# Point mutations in a minibinder against a bacterial transcriptional repressor

The target was a bacterial transcriptional repressor, possibly a single domain of it.

Target sequence: MRYSQQREVILNLIQNTKIHPTADWIYSKAKTHIPKISLGTVYRNLKKLEQDKLIATIYDGNVARYDSNMEKHDHLKCNICGDLIDINKNNIDISKTILRNFNFKVSDIEMTISGTCKKHT

Starting binder sequence: QDLFDGEEPVEITPDEFDYELMVAERQGLISDDDIDYIEDEVASSPSDVVVIEANGLKIRAEFIPNQ

The predicted pose of the binder on its target:
């Protein structure tokens, strides 16, 4: 992938936060560095970063969020504030239960667990 | 007004400029690498008026804010 100043700014914004930002958040922060940046340029560079496996896209309903943590993990979602929190994939043996009960070979699990975060308990 | 090879800067928003680059790339006038170059030149310019040459084409733009 060719070096691009704008793409480096976008990547650094994602790498320096844990909030799993949306494209609109990234755009707002990028404009402070690059006043003439367009939202379309943000999306184009996010696509390139994803294709090169420097970031991952997480779908929170219909809203895409971006994550620089390329290790496989799952998420907790707070029902009150909407925050996504990374959790390591535990050795939850759902795959064996699915195979046993449904004769279905699991290839991948993507899990978001909904609840109430520490800030709202 | 013609964004490419026009005689005068075209007054354009960043969103409109991005759209024009995408159309030009789809038509084969510029490559994806050319778009990277053009966008970086725009980003590094301190002026709202930019003149950029890419793939033998001259781009003359005067940026105005999005709504």
């Amino acid at each position: 992938m060719r070096y691009s100043q704008q793409r480096e700014v976008i990547l650094n914004l994602i790498q320096n936060t844990k909030i799993h930002p949306t494209a609109d958040w990234i755009y707002s922060k990028a404009k402070t560095h690059i006043p003439k940046i367009s939202l379309g340029t943000v999306y184009r560079n996010l696509k390139k970063l994803e294709q090169d496996k420097l970031i991952a896209t997480i779908y929170d309903g219909n809203v895409a969020r971006y994550d620089s943590n390329m290790e496989k993990h799952d998420h907790l979602k707070c029902n009150i504030c909407g925050d996504l929190i990374d959790i390591n994939k535990n050795n939850i043996d759902i795959s064996k239960t699915i195979l046993r009960n449904f004769n279905f070979k699991v290839s991948d699990i993507e899990m978001t667990i909904s609840g109430t975060c520490k800030k709202h308990t | 007004q013609d964004l490419f090879d026009g005689e005068e800067p075209v007054e354009i928003t960043p969103d409109e400029f991005d759209y024009e680059l995408m159309v030009a790339e789809r038509q084969g006038l510029i490559s994806d690498d050319d778009i990277d170059y053009i966008e970086d030149e725009v980003a590094s310019s301190p002026s709202d008026v930019v003149v950029i040459e890419a793939n033998g084409l001259k781009i003359r733009a005067e940026f105005i804010p999005n709504q």

All structures and effects on binding described here were computed predictions, and none was measured.

1. Against the target, the E39K variant was predicted to perform far worse than the parent sequence. E39, in the binder's second helix, had formed a salt bridge with target R44, packed against and hydrogen-bonded to target T41, and made a backbone hydrogen bond to target Q6. With lysine, the complex could not be modelled reliably. A positive charge beside the arginine probably turned attraction into repulsion, and the mutation was discarded.

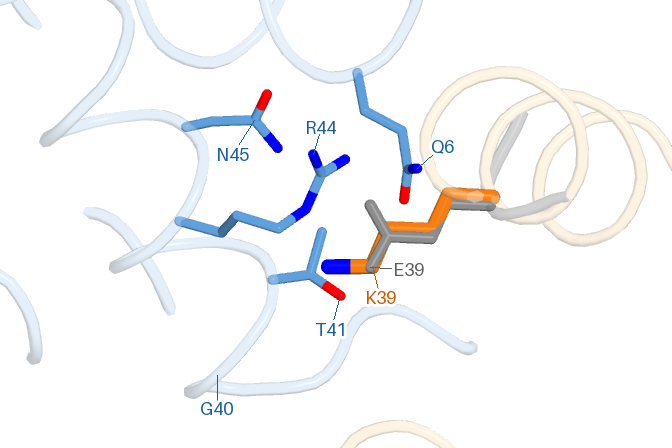
Binder E39K laid onto the parent's pose near target Q6, T41 and R44, with the old side chain gray, the new one orange and target residues blue. Here and below, any dashes link polar atoms that lie close in one sampled model; the description keeps to bonds found in a majority of the models.

2. Computationally, the binder carrying P14E bound less favorably than the parent sequence. P14, in the first helix, had rested against target K36 and S38, whereas glutamate kept only the S38 contact and formed no salt bridge with the lysine. Binder D18 and D40 gained hydrogen bonds to target S38 and Q6, respectively, but D40 lost its packing on target S4 and Q5 and its bond to the Q5 backbone. These losses may have outweighed the gains, and proline was retained.

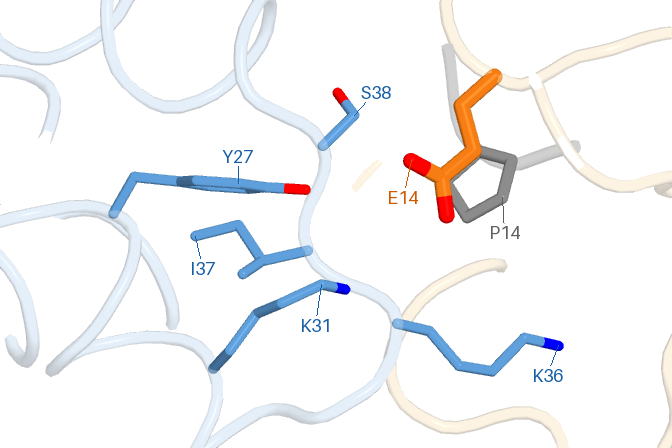
Binder P14E with target K36, I37 and S38.

3. For S45D, predicted binding moved in neither direction. This residue, in the loop after the binder's second helix, hydrogen-bonded to target K36 through its backbone, which aspartate did equally well. Binder V42 added a backbone bond to the same lysine, without evident benefit. The parent sequence was kept.

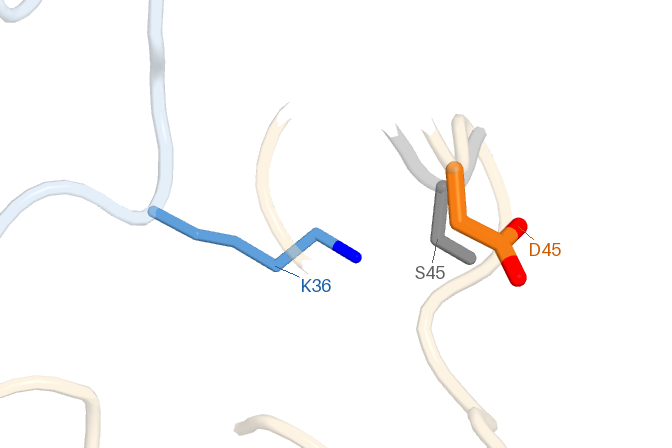
Binder S45D with target K36.

4. The binder with E62D matched the parent sequence in predicted binding. Position 62, in the third strand, had no persistent contact with the target before or after the mutation. Shortening an acidic side chain outside the interface appeared to matter little, and the change was not adopted.

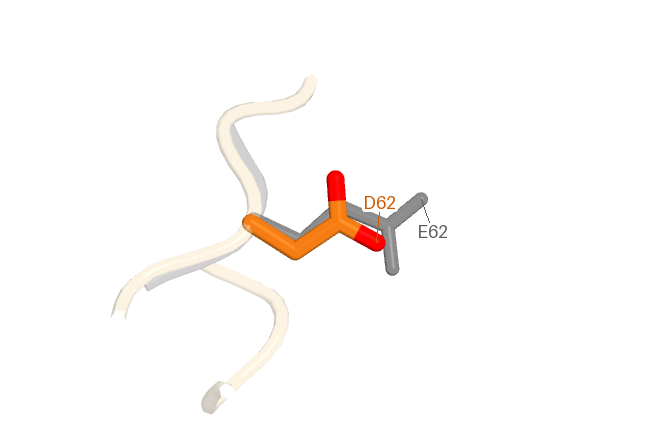
Binder E62D, with no target residue close enough to be drawn.

5. The F63D variant was expected to show much weaker binding than the parent sequence. F63, also in the third strand, had packed against target K36, and its replacement left the binder without a dependable placement on the target. Aspartate could in principle pair with a lysine, but it lacks the broad nonpolar face that a phenyl ring offers the lysine's hydrocarbon chain. That loss, or a disturbance of the binder's own fold, may explain the result. F63 was retained.

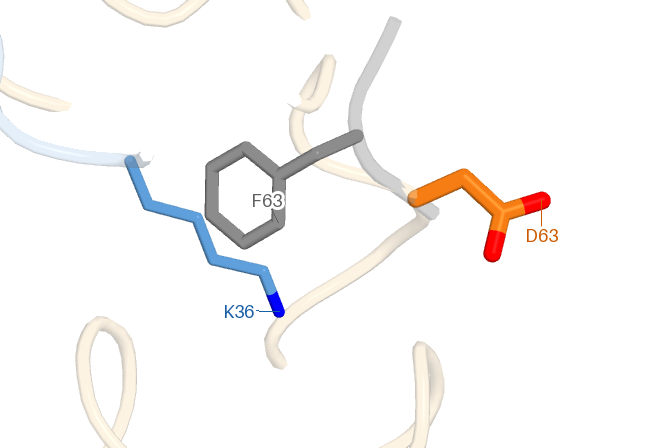
Binder F63D with target K36.

6. Against the target, the E39L variant was predicted to perform better than the parent sequence. Leucine gave up the salt bridge with target R44 and the hydrogen bond to target T41, but still packed on T41 and kept the backbone bond to target Q6. Elsewhere, binder D18 gained a hydrogen bond to T41, and binder D32 a backbone bond to R44. Nonpolar packing, with neighbors supplying the polar contacts, apparently more than compensated for the lost charge. This variant became the parent sequence.

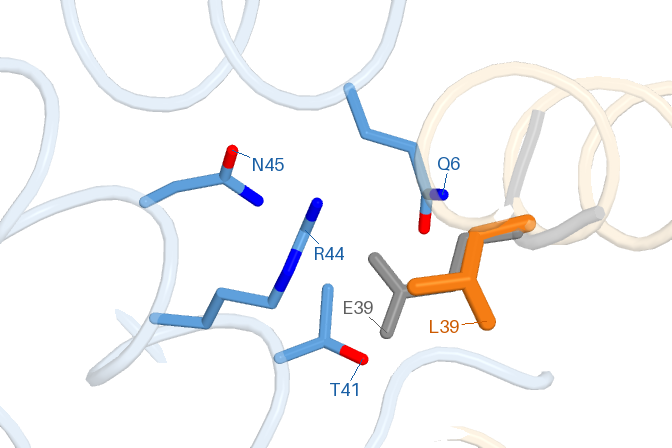
Binder E39L with target Q6, T41 and R44.

7. Computationally, the binder carrying L39I and A43K bound far less favorably than the parent sequence, and no reliable complex emerged. In the second helix, L39 had contacted target T41 and Q6, and A43 had packed on Q6. Isoleucine branches close to the backbone and suits a helix less well than leucine, while lysine added positive charge toward an already basic surface. Either could have been responsible, and neither was carried forward.

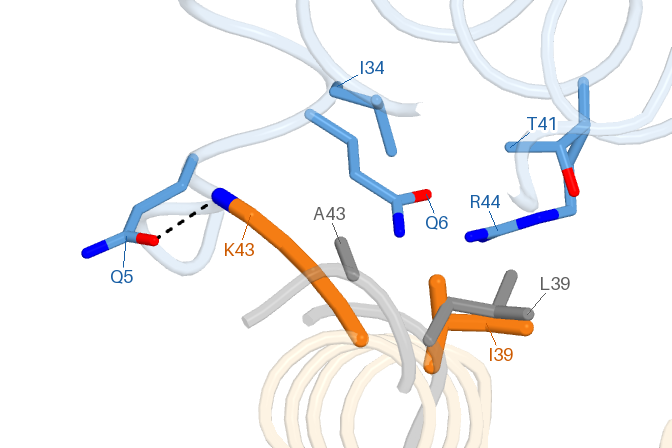
Binder L39I and A43K with target Q6, I34, T41 and R44.

8. For D36E together with D40Y, predicted binding fell sharply, and the binder's position became uncertain. Both residues lay in the second helix. D36 had formed salt bridges with target R7 and R44, while D40 had hydrogen-bonded to target S4 and the backbone of Q5 and Q6, and packed on S4 and Q5. A short carboxylate suits the exposed backbone amides at the start of a target helix, an arrangement tyrosine probably could not reproduce. Glutamate preserved the charge at position 36, but its separate effect was unknown. Both mutations were discarded.

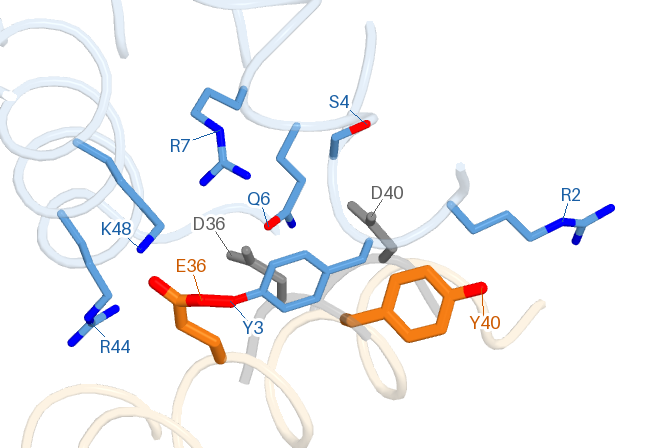
Binder D36E and D40Y with target S4, Q6, R7 and R44.

9. The binder with A43Y and S45Y roughly equalled the parent sequence in predicted binding. Where A43 had touched only target Q6, tyrosine also reached target I34, K36, I37 and T41, and hydrogen-bonded to T41. Y45 kept the backbone bond to K36. Binder D36 and D40 gained hydrogen bonds to Q6, but binder L39 exchanged its backbone bond to Q6 for packing, and binder V42 no longer packed on K36. The larger contact area brought no net gain, perhaps because of these trade-offs, and the parent sequence stood.

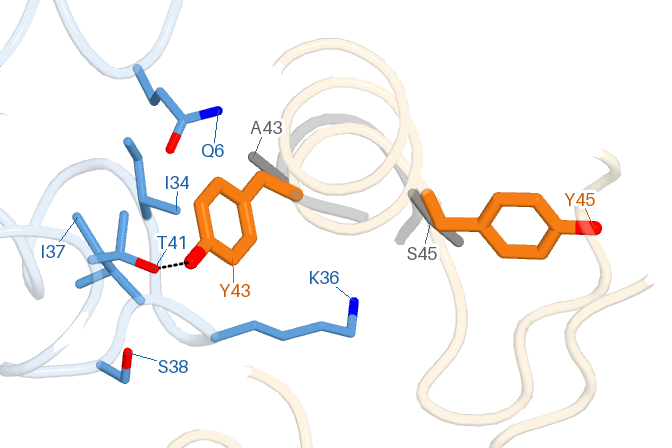
Binder A43Y and S45Y with target Q6, I34, K36, I37 and T41.

10. The variant combining D40Q and V42A was expected to bind much more weakly than the parent sequence, and could not be placed with confidence. Glutamine, longer and uncharged, was probably a poorer partner than aspartate for target S4 and the Q5 and Q6 backbone. Alanine removed much of the side chain with which binder V42 had packed on target K36. The two effects could not be separated, and neither mutation was kept.

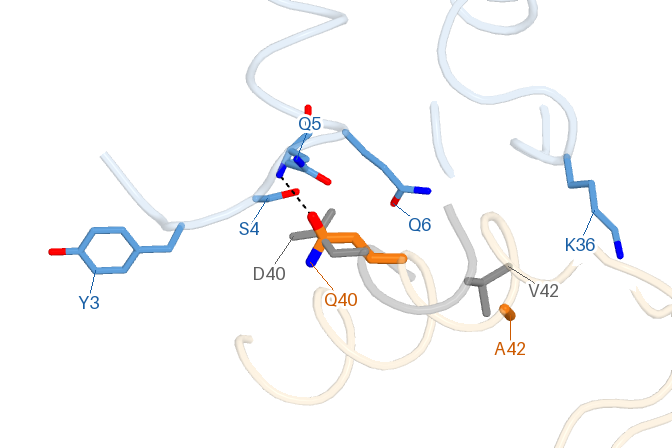
Binder D40Q and V42A with target S4, Q5, Q6 and K36.

11. Against the target, the D18H variant was predicted to perform far worse than the parent sequence. D18, in the first helix, had packed on target G40 and hydrogen-bonded to target T41. The variant gave no trustworthy complex, so its contacts could not explain the decline. In this sequence, losing a negative charge near the target's basic surface may have been costly. The parent sequence was unchanged.

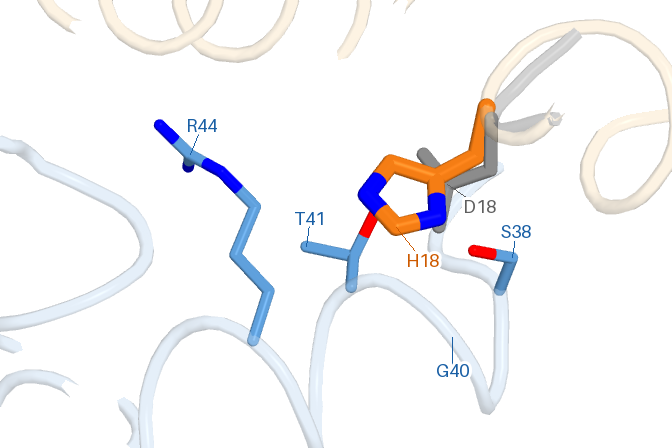
Binder D18H laid onto the parent's pose near target S38, G40, T41 and R44.

12. Computationally, the binder carrying F63L bound less favorably than the parent sequence. Leucine only grazed target K36, against which phenylalanine had packed, and a new salt bridge from binder D48 to that lysine did not make up the difference. Together with F63D, this suggested that the position needed the size or flat face of the ring as well as nonpolar character. F63 was again retained.

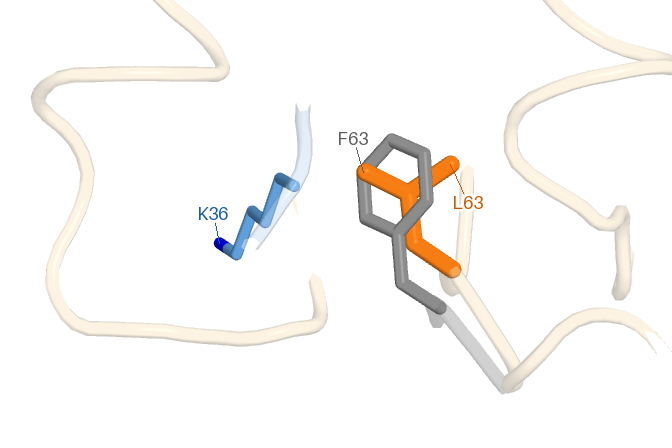
Binder F63L with target K36.

13. For D36M together with D40Y, predicted binding dropped steeply, with no well-defined complex. Methionine could not form the salt bridges that binder D36 had made with target R7 and R44, and tyrosine again replaced the carboxylate facing target S4, Q5 and Q6. Because D40Y was shared with variant 8, it may have accounted for both results, leaving the tolerance of position 36 unresolved. Both mutations were discarded.

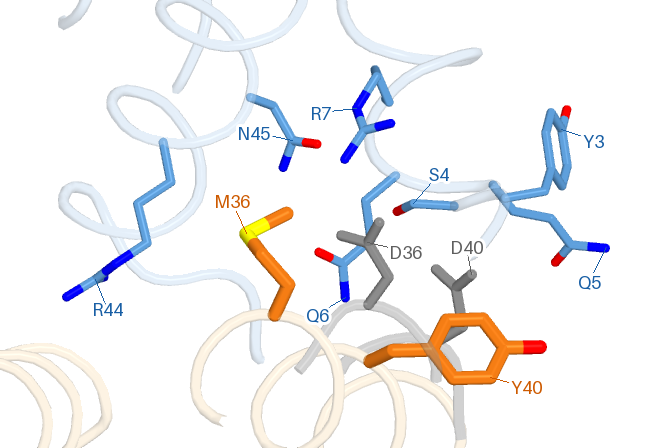
Binder D36M and D40Y with target S4, Q5, Q6, R7 and R44.

14. The binder with D40H fell far short of the parent sequence in predicted binding and had no dependable pose. This mutation isolated position 40 and showed that replacing its aspartate alone could undo the modelled interface. Histidine can form hydrogen bonds, but its bulkier, largely neutral ring probably could not engage target S4 and the Q5 and Q6 backbone together. D40 was retained.

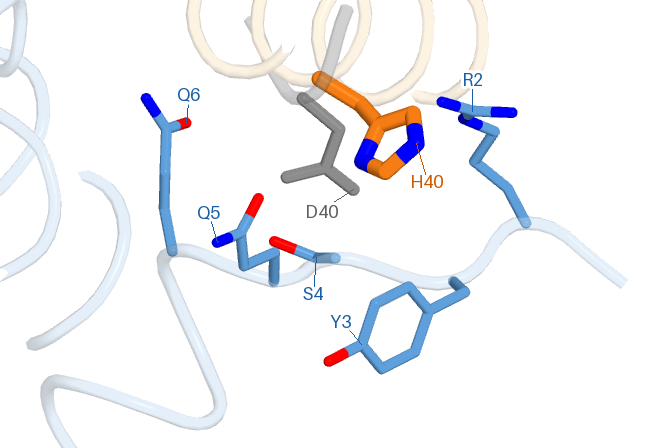
Binder D40H with target S4, Q5 and Q6.

15. The V23Y variant was expected to show binding on par with the parent sequence. Position 23 lay in the first helix, and neither valine nor the much larger tyrosine made lasting contact with the target. The added ring apparently had nothing to engage, and it was not adopted.

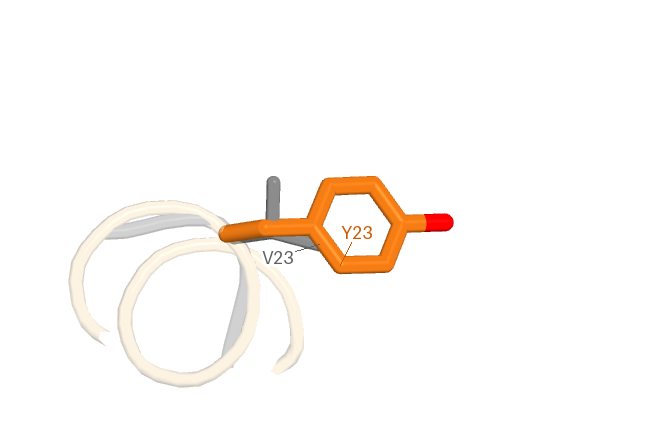
Binder V23Y, with no target residue close enough to be drawn.

16. Against the target, the variant with P14I and D40S was predicted to perform worse than the parent sequence. Isoleucine preserved the packing of binder P14 on target K36 and S38. Serine lost the hydrogen bonds of binder D40 to target S4, Q5 and Q6, and made only marginal contact with Q6. This pointed to D40S as the likelier cause, although it was not tested alone. The decline was milder than with larger residues at position 40, possibly because serine caused no crowding. Neither mutation was kept.

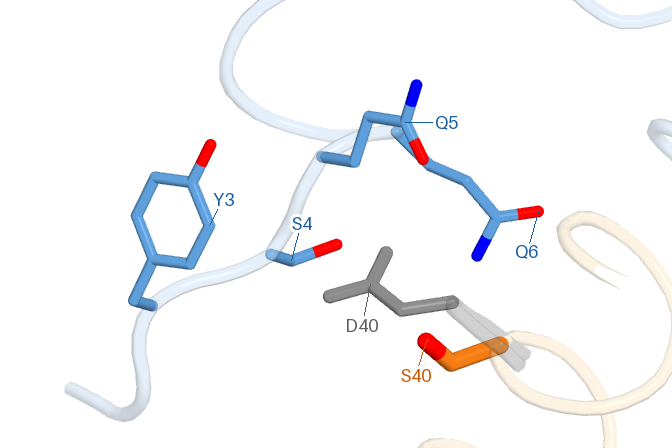
Binder D40S with target S4, Q5 and Q6.

17. Computationally, the binder carrying S47D bound comparably to the parent sequence. Like position 45 in the same loop, position 47 hydrogen-bonded to target K36 through its backbone, both before and after the mutation. The added carboxylate formed no salt bridge, and the parent sequence was kept.

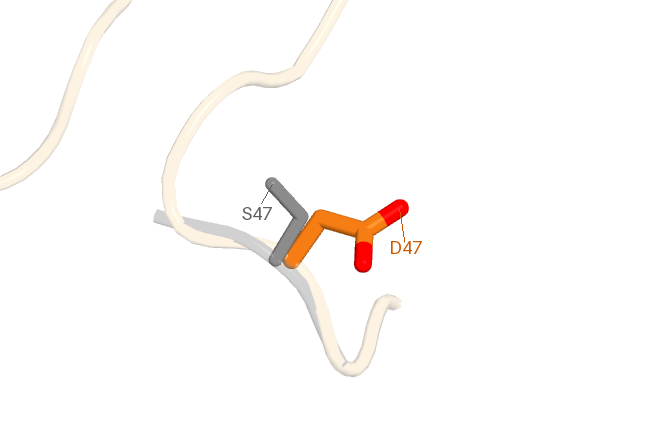
Binder S47D, with no target residue close enough to be drawn.

18. For D18H together with L39E, predicted binding rose above that of the parent sequence. H18 kept the packing on target G40 and the hydrogen bond to target T41, and added a bond to the G40 backbone and packing on target R44. The restored E39 regained its salt bridge with R44 and its hydrogen bond to T41. Histidine had been strongly disfavored alongside L39 in variant 11, so the two binder positions appeared coupled. One possibility is that R44 and T41 needed a carboxylate from at least one of them. Both mutations were carried forward.

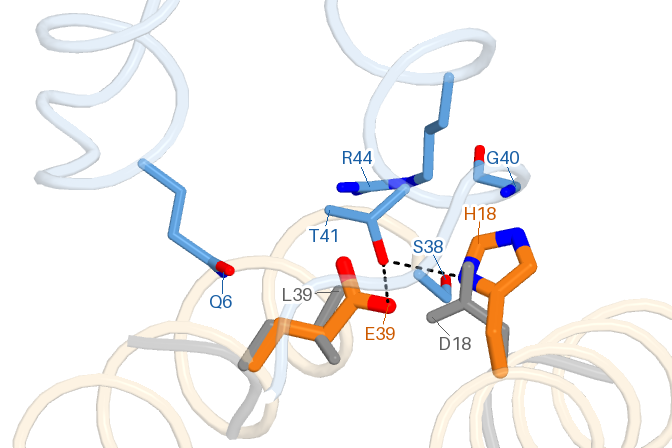
Binder D18H and L39E with target Q6, G40, T41 and R44.

Variant 18 was the best design overall. It differed from the starting binder only by D18H, yet was predicted to bind far better, with a confidently modelled interface.

Final binder sequence: QDLFDGEEPVEITPDEFHYELMVAERQGLISDDDIDYIEDEVASSPSDVVVIEANGLKIRAEFIPNQ

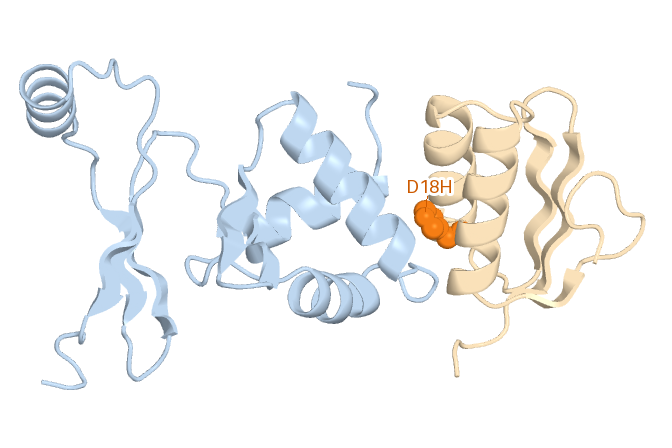
The final complex, with the target pale blue, the binder pale orange and the side chain that differs from the start, H18, as orange spheres.

The predictions favored an acidic second helix facing the target's basic surface. Binder D40 was the clearest requirement, presenting a short carboxylate to target S4 and the Q5 and Q6 backbone, and every variant that replaced it fared worse. Binder D32 paired with target R44 and K48, and D36 with R7 and R44, although neither was mutated alone. Near target G40, T41 and R44, the preferred binder pair was H18 with E39, followed by D18 with L39. Binder M22 and I35 added nonpolar packing on R44.

Around target K36, the predictions favored the aromatic ring of binder F63, nonpolar packing from P14 and V42, and backbone hydrogen bonds from positions 42, 45 and 47. Extra negative charge at 45 or 47, tyrosines at 43 and 45, and changes at 23 or 62 offered no predicted gain. The changes to avoid were lysine at 39, histidine at 18 alongside leucine at 39, glutamate at 14, a smaller or acidic residue at 63, and loss of the aspartate at 40.